# Fitting an antibody to a helix and loop of a PadR regulator

This site on a PadR family transcriptional regulator from Thalassobaculum poses a mixed chemical problem. A helix displays greasy leucines beside a positively charged lysine, then runs into a stretch rich in tyrosine and histidine. An antibody must cover the nonpolar surfaces while accommodating the polar groups among them.

Target sequence: MSIQEILHEEWRIAILTSLKALPGSVGYEGLLQKLVASYHHYYLTRDEMQSELRWLRDAGLVRLHDNVTPSRITYTATLSDKGLAVAEGRLRAAGVRLPGE

Starting antibody Fv: VH: QVQLQQSGPEDVKPGASVKISCKASGYSIDDDERAINWVKQSPGKGLEWLAHIYYVGLAYYNPSLKSRATLTVDKSSSTVYLELRSLTSEDSSVYYCARDDPDIYTIAMAYWGQGTTVTVSS VL: DIVMTQTPSSLPVSLGDQASISCRSSQSLLKLLSPDALEWYLQKPGQSPKLLIYKASNRFSGVPDRFSGSGSGTDFTLKISRVEAEDLGIYYCFQYFKFPFTFGAGTKLELK

A model of the two together, with the target as the first chain:
Amino acid sequence: MSIQEILHEEWRIAILTSLKALPGSVGYEGLLQKLVASYHHYYLTRDEMQSELRWLRDAGLVRLHDNVTPSRITYTATLSDKGLAVAEGRLRAAGVRLPGE
Amino acid sequence: QVQLQQSGPEDVKPGASVKISCKASGYSIDDDERAINWVKQSPGKGLEWLAHIYYVGLAYYNPSLKSRATLTVDKSSSTVYLELRSLTSEDSSVYYCARDDPDIYTIAMAYWGQGTTVTVSS
Amino acid sequence: DIVMTQTPSSLPVSLGDQASISCRSSQSLLKLLSPDALEWYLQKPGQSPKLLIYKASNRFSGVPDRFSGSGSGTDFTLKISRVEAEDLGIYYCFQYFKFPFTFGAGTKLELK
């Protein structure tokens, strides 16, 4: 497994864990960047966070709402039932590390 | 520029509660990703990180508070409240609120309030 | 809890001196290629603390370049290349690697 693949797996579980902690399991991408940095110490760029959120959506682990502005699109993510099970370690998903490291 | 304005000094009896406010100003919108930290400074002691809350309502507390503290947010006024219950003389301190910087993505307490002195006297 | 040990507790200096303040953590503050989770704060007499350094070595906006942070893992240093009167006060290191977040006990930079 490459270093890049390990980092993506770490980022994904950090994002899911951060979403689980939020009220309603709903999080704006900027807040998720902050939580992943503050508690998991991974410093994703905006583009990296958006790319991981799209990956998590395609894997069925989150739902995304597009916040459209004249200058850019941003995401608000909601943890799916499958995403919650993965965040709690009740379900294993390829490409995502188990919670707790 | 970001400014944090805290409520005024409190002089209270042991066993009482206090509620300290921290109002953020100097920026154009409420922002769910901002966090207010609370830091205690006792006389002759250094700084102690107590807790923080994100404007969305997510809060974390130092176990040293022993569940005696509650953080709340009023988004409409950009104000965070710290309530401390069951006060003892050991709670006599200056309490600072501090906010993160949006560009550095750390706990970095970049902007500080002026402090609120709480005196618990029997 | 991660214990942050600062030395010295008091550092007498003359204006223009180089000053060096040490901070040691009881556990490593480094995670997988990420910057160390360490900050430095200064509290001048009668004032609120202010942020100087974040991620162990990055100066916050407006902090003069005479301040530099270095170190990694468990051993960190704050240096002031030429002490000015406005630099006097108490310096604190702070870790946010692991909850609960903790400060060092402080180092008082004062005139001889």

All structures here are models, and each gain, loss or tie in binding is computed rather than measured. Numbering is sequential along each chain. Antibody residues are marked heavy or light, and unmarked residues belong to the target. Each round mutates the parent, the best design so far, and only a predicted improvement is carried forward.

## The heavy chain along the helix

Round 1 makes heavy Y60K in CDR-H2, where the tyrosine rests against target Y39. Predicted affinity increases, and the mutant becomes the parent. The lysine still lies against Y39, and light L33 gains contact with L7. A flexible chain with a positive tip may suit the Y39 ring better than a second ring does, though the contacts do not establish this.

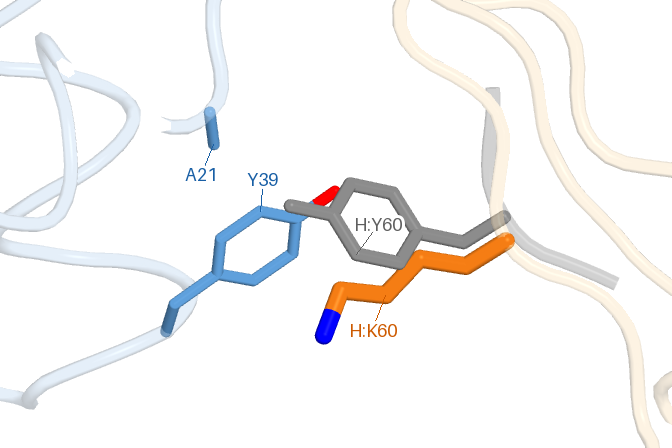
Heavy Y60K, with the old side chain in gray, the new one in orange, and target A21 and Y39 in blue. Dashes in these pictures mark polar contacts in a single prediction; only those that persist from model to model count as bonds in the text.

Round 2 tries heavy E33I + heavy I107H. The glutamate lies against Y28, G30 and L31, while the isoleucine only grazes S38. Predicted affinity holds steady. The new isoleucine keeps G30 and L31 but loses Y28, and the histidine hardly reaches S38. A close approach between two positive residues, heavy R34 and target K34, also disappears without a net benefit.

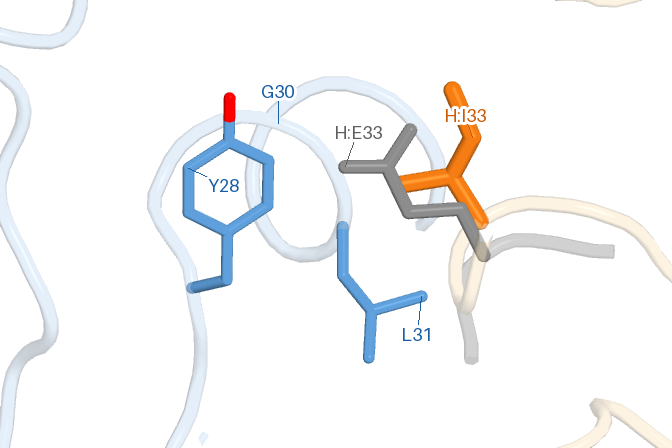
Heavy E33I beside target Y28, G30 and L31.

Round 3 reverses the charge facing Y28, G30 and L31 with heavy E33R. This is expected neither to help nor to hurt. Arginine retains the G30 and L31 contacts, suggesting that charge matters little at this position.

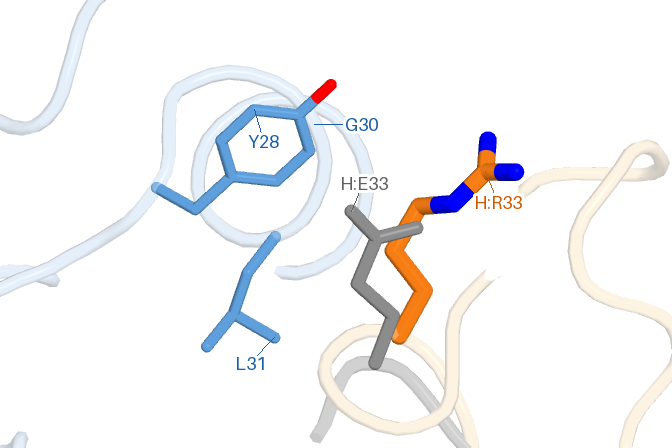
Heavy E33R with target Y28, G30 and L31.

## From the helix to the aromatic loop

Round 4 combines heavy E33I + light F97Y. The glutamate touches Y28, G30 and L31; the phenylalanine leans on H41 and hydrogen bonds to it through the antibody backbone. Modelled binding is about the same. Isoleucine meets Y28 and L31, and tyrosine preserves both H41 interactions, probably because it keeps the same six-membered ring.

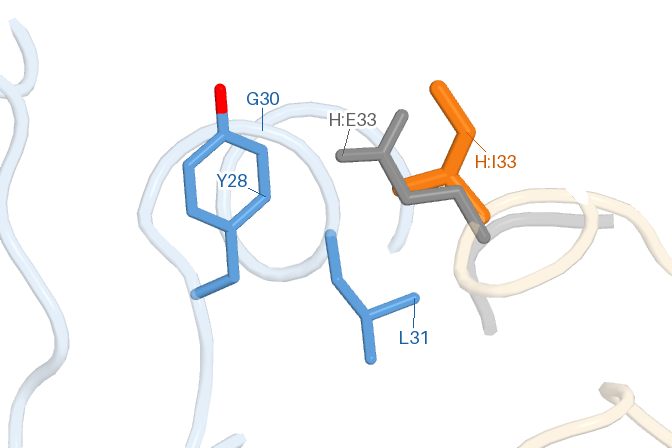
Target Y28, G30 and L31 around heavy E33I.

Round 5 makes heavy K60W + light S34L. The lysine contacts Y39, while the serine hydrogen bonds to the backbone of H41 and touches Y43. Predicted affinity decreases sharply. Tryptophan still meets Y39. Leucine contacts H41 and Y42 but has no hydroxyl for the hydrogen bond, and nearby light K31 and light L33 lose H41 and L7, respectively. Either the disturbed CDR-L1 or the bulky tryptophan could be responsible.

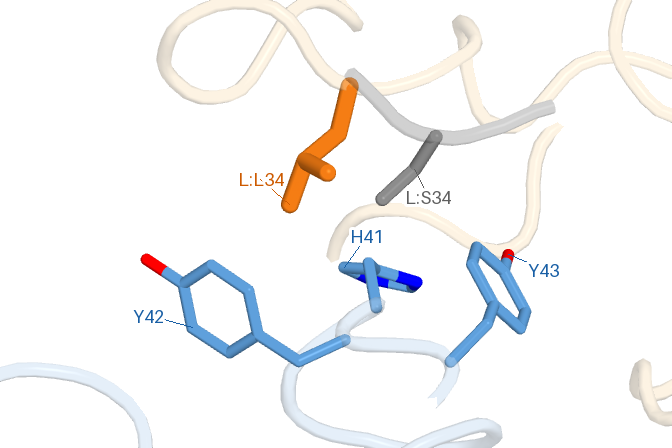
Light S34L beside target H41, Y42 and Y43.

Round 6 shortens two CDR-H3 side chains with heavy Y105G + heavy I107V. The tyrosine contacts Q33, and the isoleucine brushes S38. The pair is predicted to preserve binding. Glycine makes only glancing contact with K34, A37 and Y43, while valine settles against S38. The tyrosine ring seems dispensable, unless valine offsets its loss.

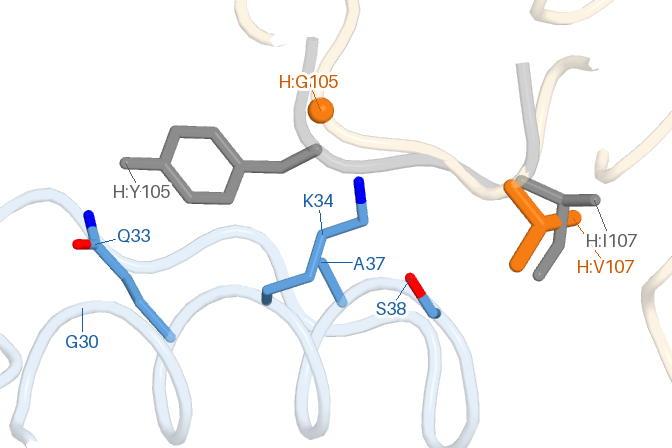
Heavy Y105G + heavy I107V with target G30, Q33, K34, A37 and S38.

Round 7, light A37Y, enlarges an alanine that scarcely reaches H41. Predicted affinity is essentially unchanged. The tyrosine hydrogen bonds to the backbone of target A37 and touches that residue, H41 and Y43. However, light S34 and light Y96 lose their hydrogen bonds to H41, and the serine leaves Y43. New contacts apparently just pay for those they displace.

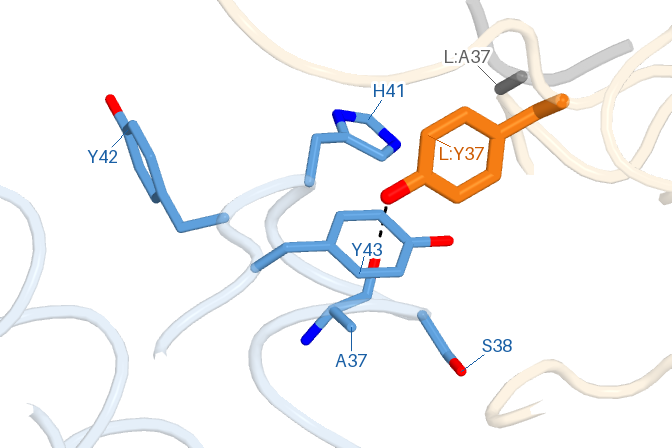
Light A37Y among target A37, S38, H41, Y42 and Y43.

## Around the helix lysine and its neighbors

Round 8 introduces heavy R34Q + heavy Y105L. The arginine sits near the like charge of K34, and the tyrosine rests on Q33. The pair is predicted to strengthen binding, so both mutations join heavy Y60K in the parent.

Glutamine touches and hydrogen bonds to K34, while leucine spreads across Q33, K34 and A37. Heavy T106 gains contact with Y43, although light Y96 loses its hydrogen bond there. Exchanging repulsion for a hydrogen bond plausibly helps, as may the leucine's fit against the helix. Neither mutation is tested alone, and round 2 suggests that separating the charges may not be enough.

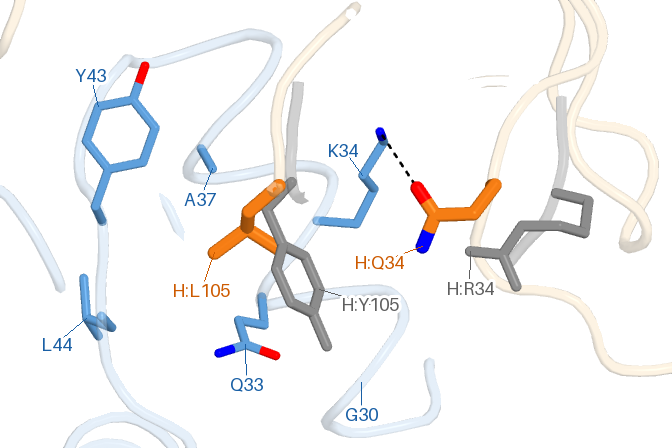
Heavy R34Q + heavy Y105L with target G30, Q33, K34, A37, Y43 and L44.

Round 9 tests heavy H52W + heavy I107T. The histidine both touches and hydrogen bonds to Y39, and the isoleucine now sits against S38. This combination is expected to hurt badly. Both replacements keep their neighbors, but the Y39 hydrogen bond vanishes, heavy K60 loses Y39, and heavy Q34 releases K34. The larger ring may crowd the space around Y39, though threonine could share the blame.

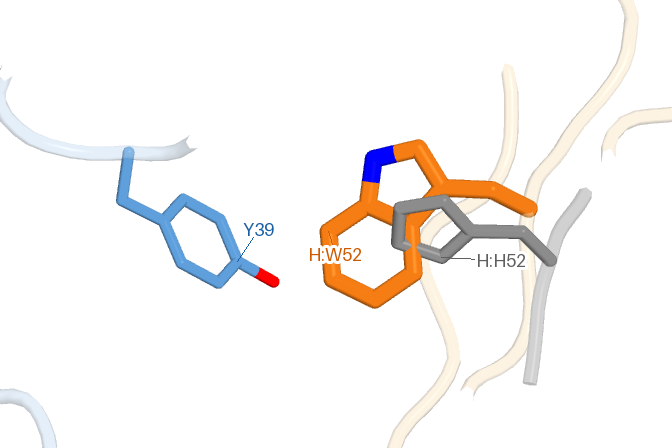
Heavy H52W next to target Y39.

Round 10, heavy E33D, shortens the acidic side chain lying against Y28, G30 and L31. Computed affinity stays level. Aspartate keeps those contacts, and light Y96 regains its hydrogen bond to Y43. Like isoleucine and arginine before it, aspartate points to a permissive position.

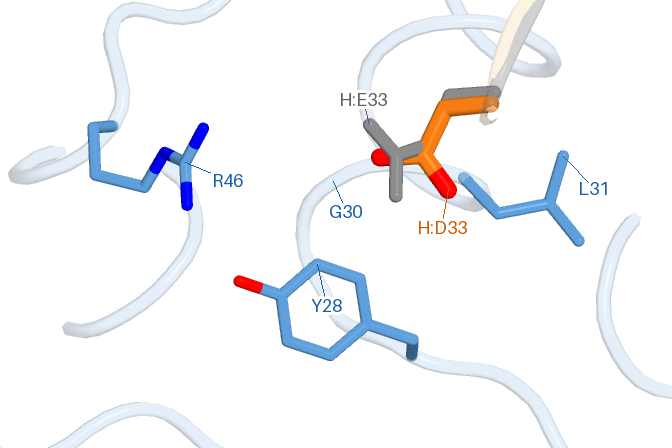
Heavy E33D with target Y28, G30, L31 and R46.

## The light chain at H41 and Y43

Round 11 makes light K55F, replacing a CDR-L2 lysine that lies along Y43. No real change in binding is predicted. Phenylalanine also contacts Y43, while heavy T106 loses that contact and heavy Q34 fits less closely against K34. A ring appears to offer no net advantage here.

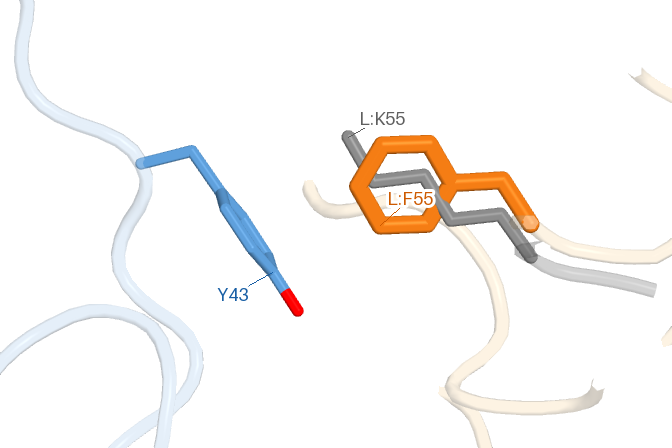
Light K55F beside target Y43.

Round 12, light F97D, replaces the ring resting on H41 with a small acid. Predicted affinity decreases. The backbone hydrogen bond to H41 survives, but the packing is gone. Since tyrosine keeps both and is tolerated, the ring's surface probably matters, and placing a carboxylate at the interface may add a cost in lost hydration.

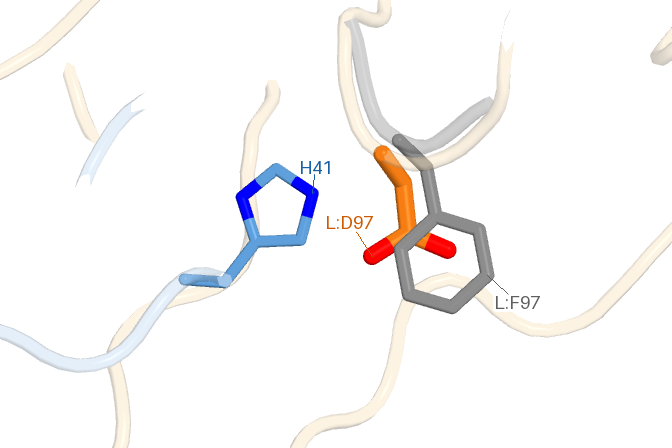
Light F97D beside target H41.

## CDR-H2 and the leucine patch

Round 13 pairs heavy L58Y + light K55R. The leucine covers A21, L22 and L35, and the lysine meets Y43. Binding is expected to remain much as it is. Tyrosine keeps the leucine's partners and adds Y39, while arginine stays on Y43. Both positions seem to accept a larger residue, but the added contacts bring no evident reward.

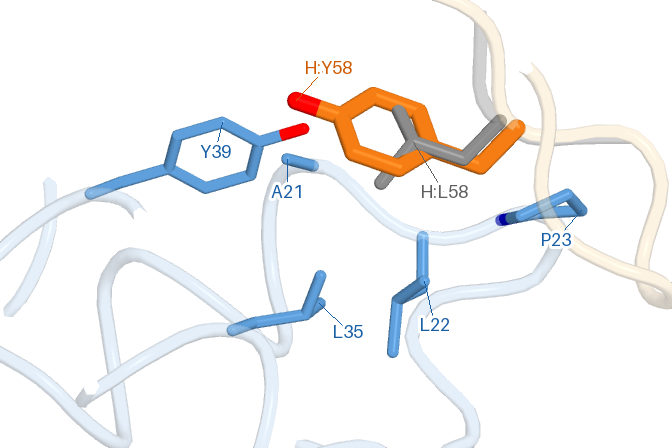
Heavy L58Y with target A21, L22, P23, L35 and Y39.

Round 14 makes heavy Y54N + light F97H. The tyrosine spans L31, K34 and L35, and the phenylalanine lies on H41. Together they are predicted to weaken binding greatly. Asparagine merely skims L31, histidine keeps only the backbone hydrogen bond to H41, and heavy Q34 loses K34. Smaller, more polar residues probably give up useful packing at both places, in proportions this round cannot separate.

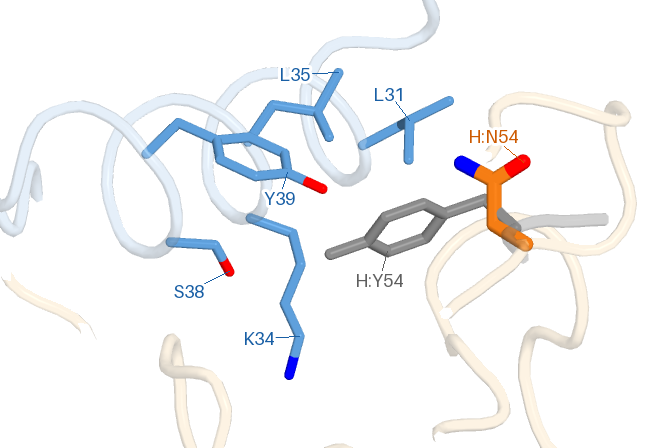
Heavy Y54N with target L31, K34, L35, S38 and Y39.

Round 15 tries heavy Y54M + heavy K60W, changing the tyrosine over L31, K34 and L35 and the lysine on Y39. Predicted affinity decreases steeply. Methionine reaches L35 and Y39 but leaves L31 and K34, tryptophan contacts Y39, and heavy Q34 again loses K34. A flexible chain may be a poor substitute for a broad ring. Yet heavy K60W also appears in round 5's large decline, so it remains a suspect.

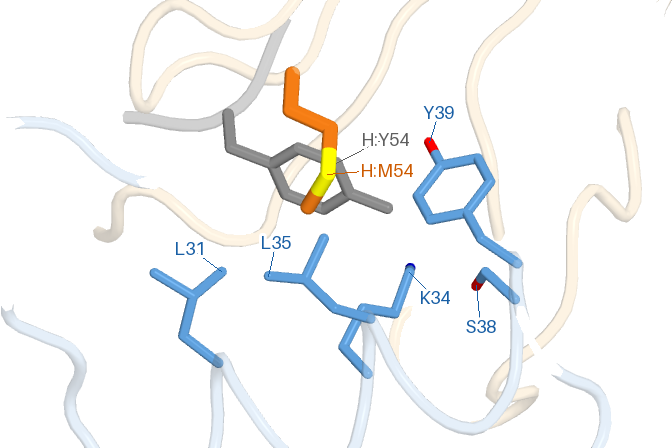
Heavy Y54M among target L31, K34, L35, S38 and Y39.

## The CDR3 loops at S38 and H41

Round 16 combines heavy I107V + light F97Y, at residues touching S38 and H41, respectively. Predicted affinity is maintained. Valine only brushes K34 and S38, while tyrosine keeps the ring contact and backbone hydrogen bond to H41. Close packing against S38 appears to be optional.

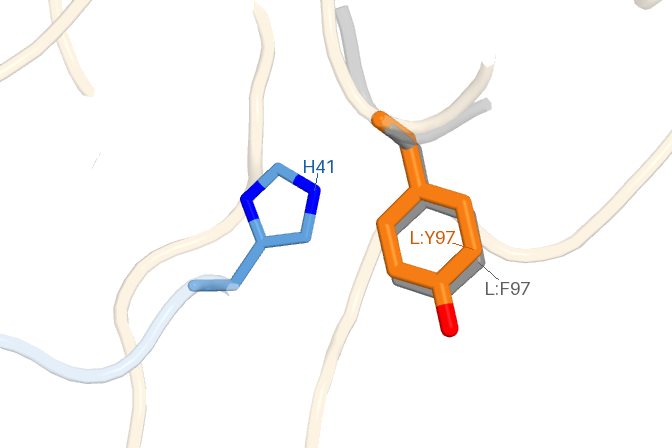
Light F97Y next to target H41.

Round 17, heavy I107R, puts a long, charged side chain in place of the isoleucine against S38. The mutation is expected to hurt binding. Arginine hydrogen bonds to S38, and the heavy I104 backbone gains a bond to K34, but heavy Q34 and heavy T106 both lose theirs to that lysine. With valine and histidine tolerated in earlier pairs, arginine's length and full positive charge likely unsettle the network around K34.

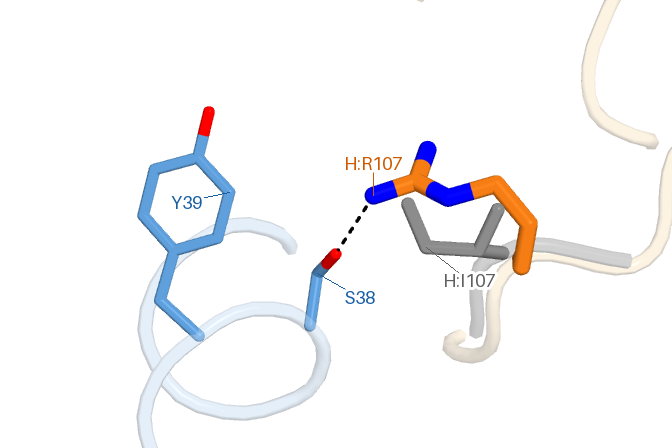
Heavy I107R beside target S38 and Y39.

## The whole interface

The best design is the parent from round 8, carrying heavy R34Q + heavy Y60K + heavy Y105L. Its predicted binding is far stronger than that of the starting antibody, and its interface is modelled with confidence.

Final antibody Fv: VH: QVQLQQSGPEDVKPGASVKISCKASGYSIDDDEQAINWVKQSPGKGLEWLAHIYYVGLAKYNPSLKSRATLTVDKSSSTVYLELRSLTSEDSSVYYCARDDPDILTIAMAYWGQGTTVTVSS VL: DIVMTQTPSSLPVSLGDQASISCRSSQSLLKLLSPDALEWYLQKPGQSPKLLIYKASNRFSGVPDRFSGSGSGTDFTLKISRVEAEDLGIYYCFQYFKFPFTFGAGTKLELK

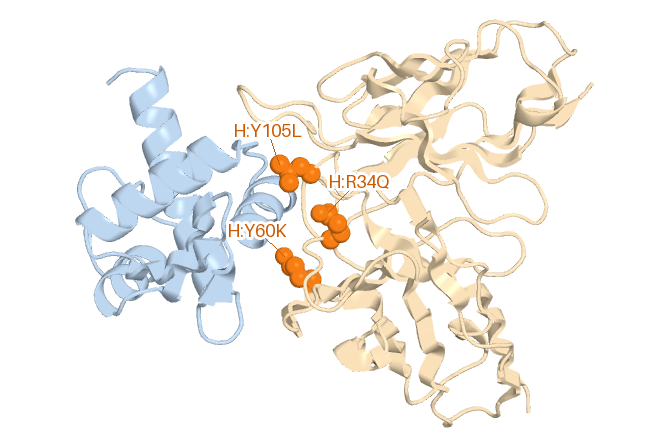
The final complex, with the target in pale blue, the antibody in pale orange, and side chains that differ from the start as orange spheres.

Around target K34, the predictions favor complementary polar partners: a salt bridge from heavy D100, a backbone hydrogen bond from heavy T106, and a neutral amide at heavy 34, accompanied by leucine at heavy 105. On the leucine patch, they favor keeping tyrosine at heavy 54, with leucine or tyrosine at heavy 58. Target Y39 is best served, among the variants tried, by a hydrogen-bonding histidine at heavy 52 and lysine at heavy 60. At target H41, the models favor phenylalanine or tyrosine at light 97 and keeping the small, hydrogen-bonding serine at light 34.

Heavy 33 and light 55 accept varied chemistry without predicted gain. The clearest things to avoid are aspartate at light 97 and arginine at heavy 107, each unfavorable alone. On evidence from pairs only, the predictions also disfavor tryptophan at heavy 52 or heavy 60, leucine at light 34, and removal of the ring at heavy 54. Across this site, an added contact is worth weighing against the packing and hydrogen bonds it displaces.